# Shaping a helical minibinder against a bacterial protein annotated as signal recognition particle 4.5S RNA

The target was a bacterial sequence annotated as "RNA signal recognition particle 4.5S RNA". Despite that name, the chain was a protein.

Target sequence: MTYVEGFVAAVPAANKQAYIKHASDAAPLFKAFGVTRMVENWGDEVPDGEVTDFKGAVKAEDGEVVVFSWFEFPSKAARDAANEKIMADPRMEEMSKSMPFDGRRMIYGGFEAIVEESSGGAMGYADGYLVPVPEGKKEAYRAMAAKAAGLFREYGATRVVEAWGDDVPDGKITDYKCAVKAEDGESVVYSWVEWPSKAVRDDGMKKVMEDPRMKPDGEMPFDGRRMIYGGFAPILDV

The binding site combined a helix, the long loop after it and nearby strands, with methionines and prolines lying among charged residues. The starting design was a 72-residue minibinder that met this surface with its first and third helices.

Starting sequence: NDEDEAFNYLIELFKYLEEKKKKTDVTAEEVKEEMEKKFYEWLKENGLEIEEYKQLLDYYLAMADPYWQIIK

Here is the predicted structure of the unmutated complex.
Amino acid sequence: MTYVEGFVAAVPAANKQAYIKHASDAAPLFKAFGVTRMVENWGDEVPDGEVTDFKGAVKAEDGEVVVFSWFEFPSKAARDAANEKIMADPRMEEMSKSMPFDGRRMIYGGFEAIVEESSGGAMGYADGYLVPVPEGKKEAYRAMAAKAAGLFREYGATRVVEAWGDDVPDGKITDYKCAVKAEDGESVVYSWVEWPSKAVRDDGMKKVMEDPRMKPDGEMPFDGRRMIYGGFAPILDV
Amino acid sequence: NDEDEAFNYLIELFKYLEEKKKKTDVTAEEVKEEMEKKFYEWLKENGLEIEEYKQLLDYYLAMADPYWQIIK
């Protein structure tokens, strides 16, 4: 199963092109270190939530856009080896000095895929989710998510990934656990749905909600009020 | 069974409220409140206990909320 390094950041809207250039310049180095796919997604529809939301997760300021990004690796070992190389490379250190956003508010962590369904095809739009789930309900969550993933794919999604928190560090300003208001004994799930376009996503999301097969087979394994979600336009996918 | 009928009613409410939200100035929050109110009224009309179906409602509201936030 794919191993994921998940990132969420707040980036000044005025710095979008600088962000794309910075990410594009770094991508060949990340790929050389073992990253099999690098994705950067620019916030398009990132709503305010009642309890939690993406903007609160990264303490976004006025004029900032949420960026939802990830690296994919074939294993945790590959991810750990890549991080070691990144930390040791002076080119990566030098590039970090020119980041066009406040890196202190970026949240990051390692996640292990528990659902991964793909029909192939280029990604034109993405939905991103962060969810706190009690550790004892991991299998119940996986089963519910796998069923939903099948329906998303039936209605036009090209890929669905649900990734369970494995290496989710505490941060000084913010982190994934703070972002979703995780309680003791809860893990963070980092998830996304890939669509060929926003139009397909809009139609597919509606059709999923109208499908009786979405009816749960049992008790819901998480507090839906703490689910963070947003829609994102990809700006880099290599 | 009664749970299947309740879930099908939530789907009917979703369709109705989508049309309403697209045609009026109702907010995502107002839609969710109306869905809850109408679902509880339906439960009463069918002699069903609200507490037994609250989890089903909470599930549907959570899954539908992304859609309510994206349509104008």

All structures and outcomes were computed rather than measured, with each effect judged by comparing predicted interfaces. Each variant carried one or more swaps in the binder and was compared with the baseline, meaning the best design up to that point.

## The outer edges of the interface

The first variant was p.Asp4Ala + p.Pro66Arg. Binder Asp4, on helix 1, had formed a salt bridge with target Lys215, while Pro66, on helix 3, had rested against target Met227 and Tyr229. The pair was predicted to weaken binding and was dropped.

Ala4 still touched Lys215 but could not pair with its charge. Arg66 left Met227, formed a salt bridge with target Asp127 and a hydrogen bond to Tyr129, and approached the target's positive Arg201. Several other helix 3 contacts shifted. The new polar bonds apparently did not repay the losses, though neither swap could be blamed alone.

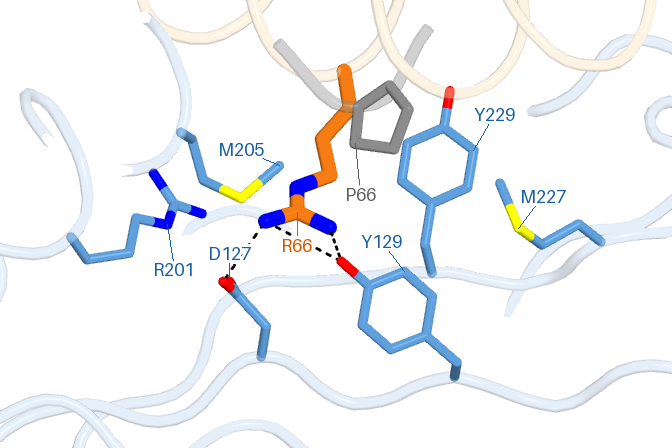
The p.Pro66Arg swap, with the old side chain gray, the new one orange, and target residues including Asp127, Tyr129, Arg201 and Tyr229 blue. Throughout, dashed lines are the polar contacts of just the one model drawn; the text counts only contacts that most of the models share.

## The aromatic middle of helix 3

In p.Tyr59Phe, the binder's tyrosine had hydrogen-bonded to the backbone of target Met214 and lain against Pro216 and Met220. Predicted binding was essentially unchanged, so the baseline stayed.

Phe59 lacked the hydroxyl needed for that bond but nestled among target Met144, Met214, Pro216, Met220 and Phe222. In such nonpolar surroundings, the extra packing may have balanced the lost bond.

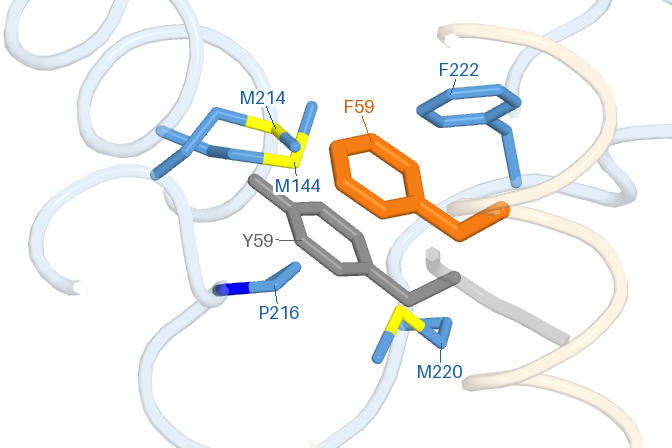
The p.Tyr59Phe swap among target Met144, Met214, Pro216, Met220 and Phe222.

Next door, p.Tyr60Trp replaced a binder tyrosine that had both touched target Met209 and hydrogen-bonded to its backbone. This swap was computed to be unfavorable and was not kept.

Trp60 stayed against Met209 without the hydrogen bond, and binder Met63 and Ala64 lost contact with that methionine. The larger ring probably could not put its donor where the hydroxyl had been.

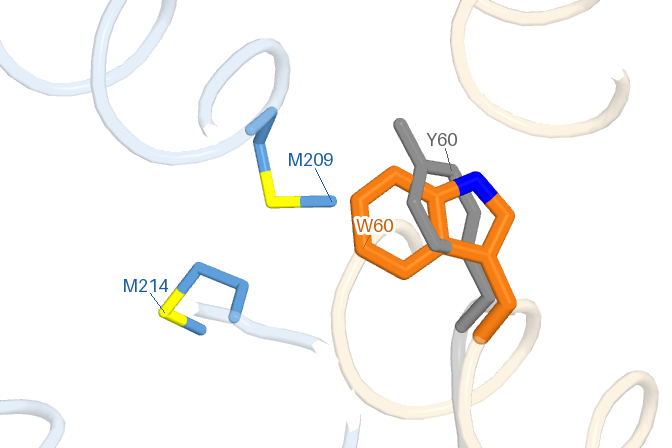
The p.Tyr60Trp swap beside target Met209 and Met214.

## The charged rim

Before p.Glu18Asp, the binder's glutamate had formed a salt bridge with target Lys206 while lying near the negative Glu210. The swap was predicted to improve binding and became the baseline.

Asp18, shorter by a methylene, only grazed Lys206 and no longer crowded Glu210. Farther away, binder Ile70 exchanged target Arg201 for Pro47, Tyr229 and Gly230. Exposed salt bridges often contribute little, so reduced repulsion or the distant repacking may have outweighed the loss of this one.

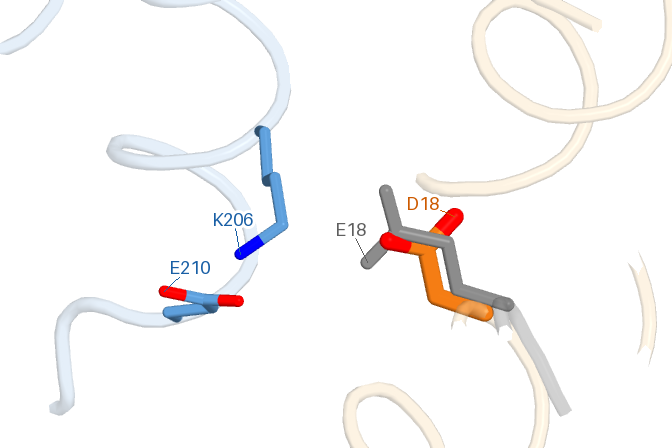
The p.Glu18Asp swap near target Lys206 and Glu210.

On helix 3, p.Gln55Tyr changed a binder residue that had leaned on Glu219 in the target's long loop. It was predicted to stabilize the complex and was carried forward with Asp18.

Tyr55 lay along target Pro216, Gly218 and Glu219. Proline rings and the exposed backbone at glycine make good surfaces for an aromatic side chain, which plausibly explained the gain. Binder Phe7 also reached Pro216, while Tyr59 traded its backbone hydrogen bond for packing against target Met144 and Met214.

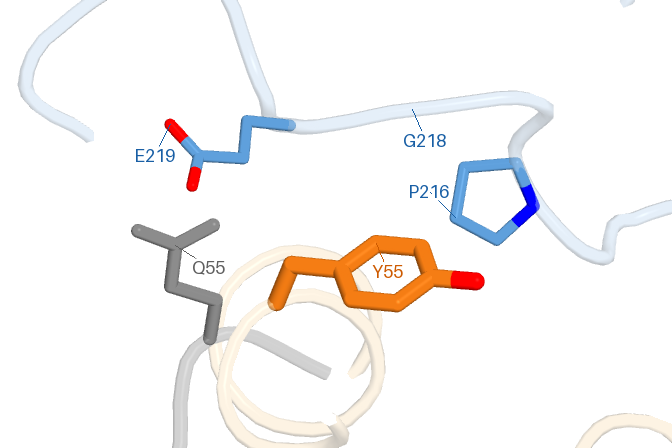
The p.Gln55Tyr swap with target Pro216, Gly218 and Glu219.

## The nonpolar faces of helices 1 and 3

The variant p.Ile11Thr + p.Phe14Met altered neighboring turns of helix 1. Binder Ile11 had contacted target Glu210 and Pro212, and Phe14 had covered Met209 and Glu210. Together the swaps were predicted to impair binding severely, and both were discarded.

Thr11 retained only Glu210 and Met14 only Met209, while binder Tyr55 slipped off target Pro216. A smaller polar residue and a flexible chain in place of a ring likely thinned the hydrophobic face, although their shares could not be separated.

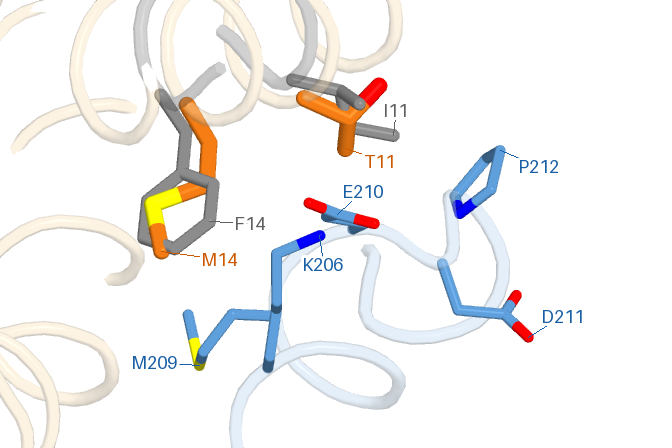
The p.Ile11Thr + p.Phe14Met swaps facing target Lys206, Met209, Glu210, Asp211 and Pro212.

In p.Phe14Val + p.Tyr59Asp, the same phenylalanine changed along with binder Tyr59, which had sat among target Met144, Met214, Pro216 and Met220. The combination was computed to be strongly unfavorable, leaving the baseline in place.

Val14 made no lasting contact with the target. Asp59 touched only Met220, hydrogen-bonding to its backbone, and binder Phe7, Ile11 and Tyr55 each lost contact with a target proline. Removing both rings and placing a charge in a nonpolar pocket were plausible costs.

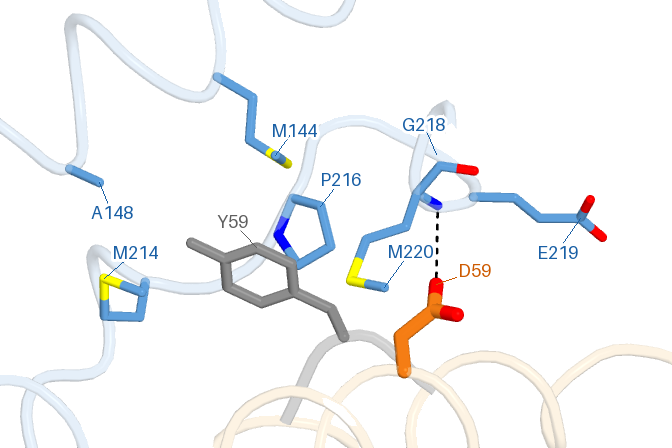
The p.Tyr59Asp swap with target residues including Met144, Met214, Pro216 and Met220.

The variant p.Tyr59Phe + p.Ala62Val returned to that pocket and also changed binder Ala62, which had touched target Met220. The pair was predicted to strengthen binding, and both swaps joined the baseline.

Phe59 kept the tyrosine's partners, whereas Val62 extended from Met220 to target Gly224 and Met227. Because p.Tyr59Phe alone had been neutral, the valine's added nonpolar surface was the likelier source of the gain. That earlier comparison used a different baseline, however, so the attribution remained tentative.

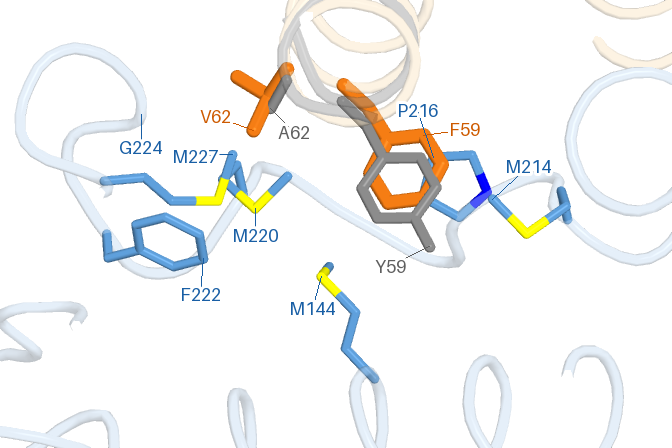
The p.Tyr59Phe + p.Ala62Val swaps with target residues including Met144, Met214, Met220, Gly224 and Met227.

## Helix 3 along the target's helix and loop

Binder Leu56, changed by p.Leu56Ala, had fitted against target Lys215 and Pro216. The swap was predicted to destabilize the complex and was set aside.

Ala56 had no steady partner on the target. With other contacts unchanged, the simplest reading was that a methyl group could not span the gap.

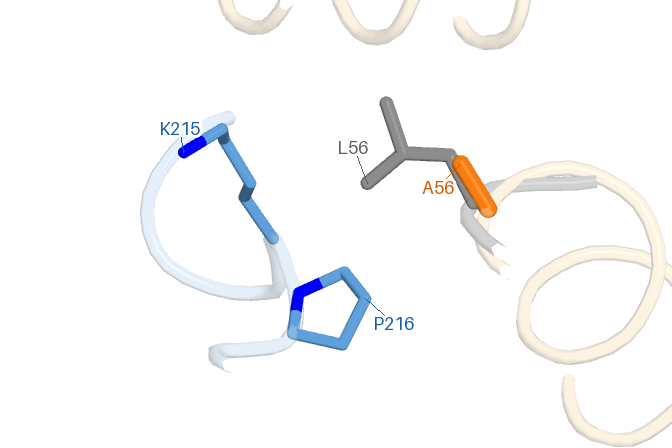
The p.Leu56Ala swap opposite target Lys215 and Pro216.

Two binder tyrosines changed in p.Tyr60Leu + p.Tyr67Phe. Tyr60 had hydrogen-bonded to the backbone of target Met209, and Tyr67 had lain across Met205 and Lys206. This variant was predicted to impair binding and was not adopted.

Leu60 touched Met209 but could not make the bond. Phe67 kept its partners and added Met209, while binder Pro66 left target Met227 and Gln69 left Pro47 and Tyr229. The missing bond was a reasonable suspect, but the swap at position 67 may also have contributed.

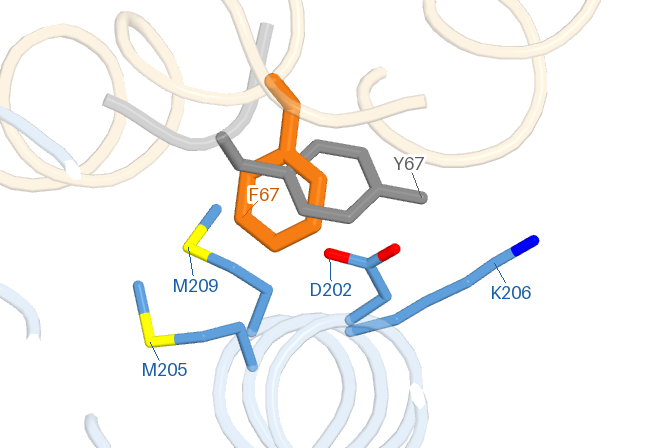
The p.Tyr67Phe swap alongside target Asp202, Met205, Lys206 and Met209.

With p.Tyr60Gly, the binder tyrosine that engaged target Met209 was changed on its own. The result was computed to be unfavorable, and Tyr60 stayed.

Gly60 scarcely reached Met209. Losing both ring and hydroxyl probably accounted for this, perhaps compounded by glycine's tendency to loosen helices.

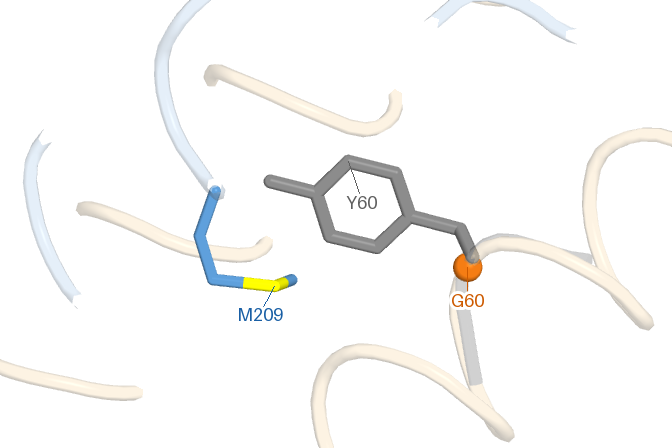
The p.Tyr60Gly swap next to target Met209.

The swap p.Leu56Asn revisited the binder leucine lying against target Lys215 and Pro216. It was predicted to weaken binding, so the leucine was retained.

Asn56 merely brushed Pro216. Taken with the alanine result, this suggested that the position needed a sizeable nonpolar surface, which neither a methyl nor an amide supplied.

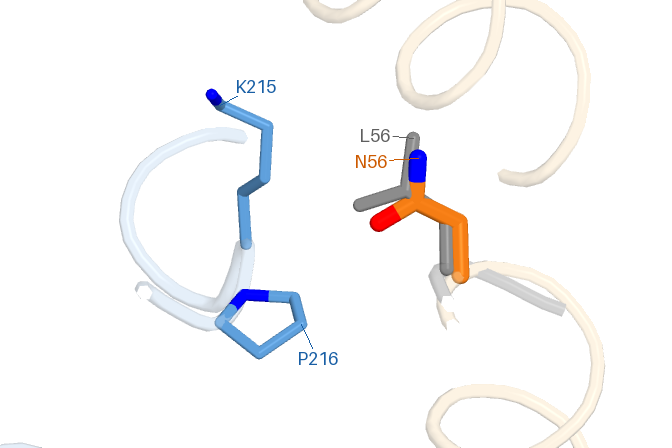
The p.Leu56Asn swap near target Lys215 and Pro216.

In p.Met63Phe, the binder's methionine had nested against target Met209 and Met214. The swap was predicted to destabilize the complex greatly and was rejected.

Phe63 kept those partners and also reached target Phe152. However, binder Val62 lost target Gly224, and Asp65 lost both its packing and its hydrogen bond with target Tyr229. A rigid ring may have propped the helix away where flexible methionine had adapted, so that a local gain cost contacts farther along.

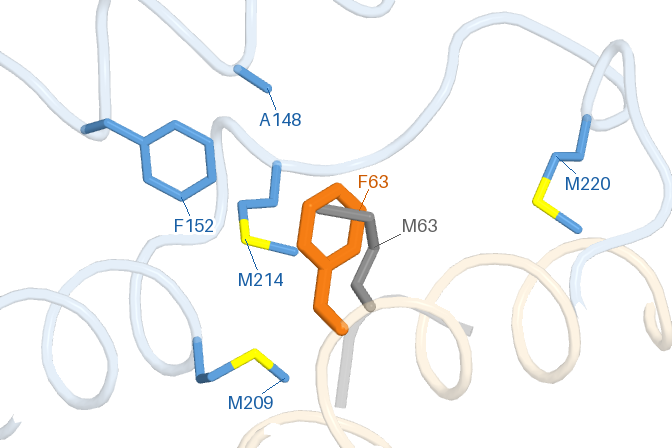
The p.Met63Phe swap among target Ala148, Phe152, Met209, Met214 and Met220.

## Around target Lys206, Met209 and Glu210

On helix 1, p.Lys22Pro replaced a binder lysine that had sat near the like charge of target Lys206. It was computed to be about neutral and was not carried forward.

Pro22 made no stable target contact. Binder Asp18 gained a salt bridge with Lys206 and Ala64 reached target Met209, while Tyr67 left target Met205. Any electrostatic benefit may have been offset by that loss or by proline's poor fit in a helix.

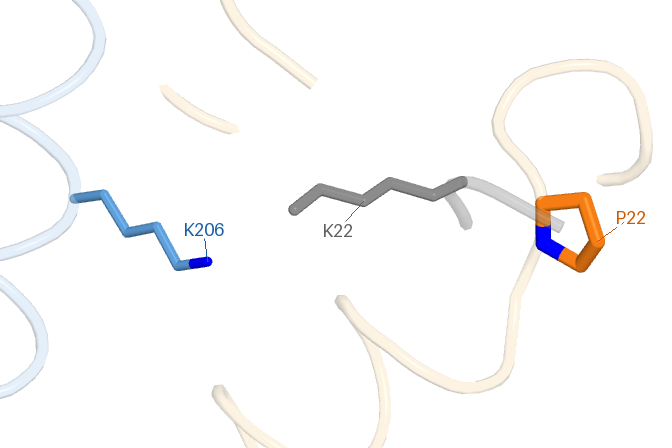
The p.Lys22Pro swap with target Lys206.

The swap p.Tyr60Trp then recurred on the newer baseline, where binder Tyr60 still touched target Met209 and bonded to its backbone. This time it was predicted to weaken binding sharply.

Trp60 again kept the contact without the bond. Every replacement at this position had lost that bond, which supported a role for the hydroxyl. The contacts did not explain why the penalty was larger here.

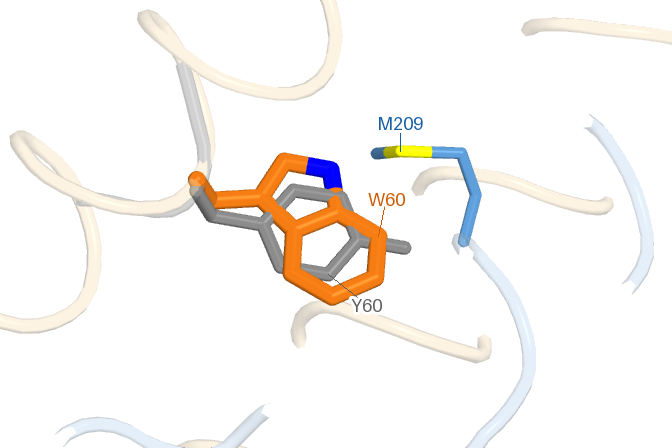
The p.Tyr60Trp swap against target Met209.

A charge reversal, p.Lys15Asp, altered a binder residue that had rested on target Glu210. Predicted binding hardly moved, and the baseline kept its lysine.

Asp15 still touched Glu210 despite their matching charges. Water may have screened the repulsion at this edge of the site.

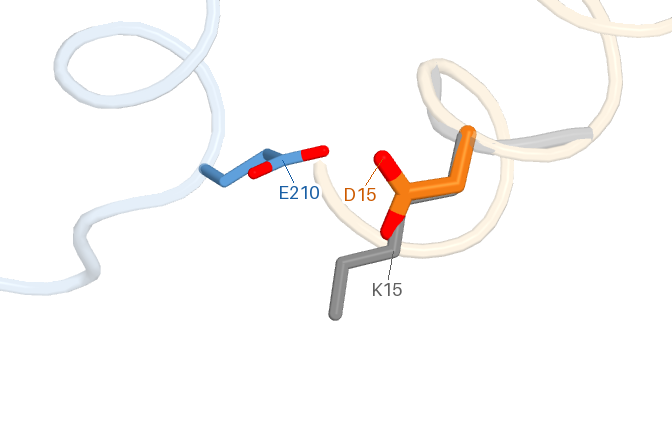
The p.Lys15Asp swap beside target Glu210.

## The binder's C-terminal region

In p.Gln69Ser + p.Ile71Val, binder Gln69 had contacted target Pro47 and Tyr229, while Ile71, just beyond helix 3, had touched Arg201, Asp202 and Met205. The pair was predicted to leave binding much as it was, and neither swap was kept.

Both shorter side chains held the same partners, and Ser69 added a hydrogen bond to Tyr229. This region seemed to tolerate modest trimming, although opposing effects could have cancelled.

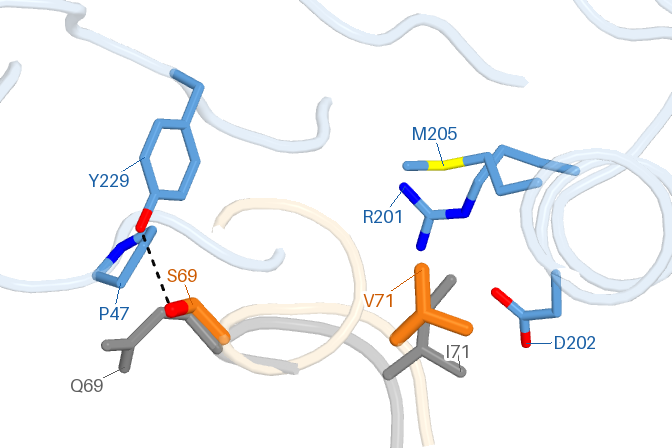
The p.Gln69Ser + p.Ile71Val swaps with target Pro47, Arg201, Asp202, Met205 and Tyr229.

## The interface as a whole

The best design carried p.Glu18Asp + p.Gln55Tyr + p.Tyr59Phe + p.Ala62Val. Together these swaps were predicted to improve binding greatly over the start, and the interface was modelled with confidence.

Final sequence: NDEDEAFNYLIELFKYLDEKKKKTDVTAEEVKEEMEKKFYEWLKENGLEIEEYKYLLDFYLVMADPYWQIIK

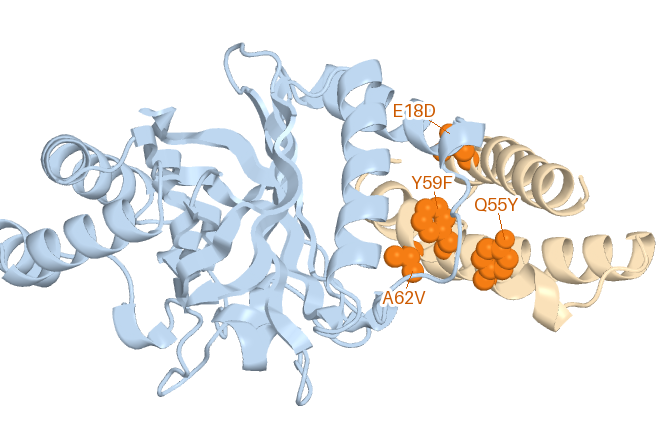
The whole final complex, with the target pale blue, the binder pale orange and the side chains that differ from the start as orange spheres.

The predictions favored a closely fitted nonpolar face over the target's methionines and prolines. On binder helix 3, that meant tyrosine at 55 and leucine at 56 around target Pro216, an aromatic ring at 59, and probably valine at 62. They also favored tyrosine at 60, able to bond to the backbone of target Met209, and flexible methionine at 63. On helix 1, they supported keeping Ile11 and Phe14, judged only through paired swaps, and preferred aspartate to glutamate at 18.

Binder positions 15, 22, 69 and 71 tolerated the swaps tried. The predictions argued against small or polar residues at 56, replacing Tyr60, and phenylalanine at 63. On the less direct evidence of paired swaps, they also disfavored thinning the helix 1 face, putting a negative charge at 59, and combining alanine at 4 with arginine at 66.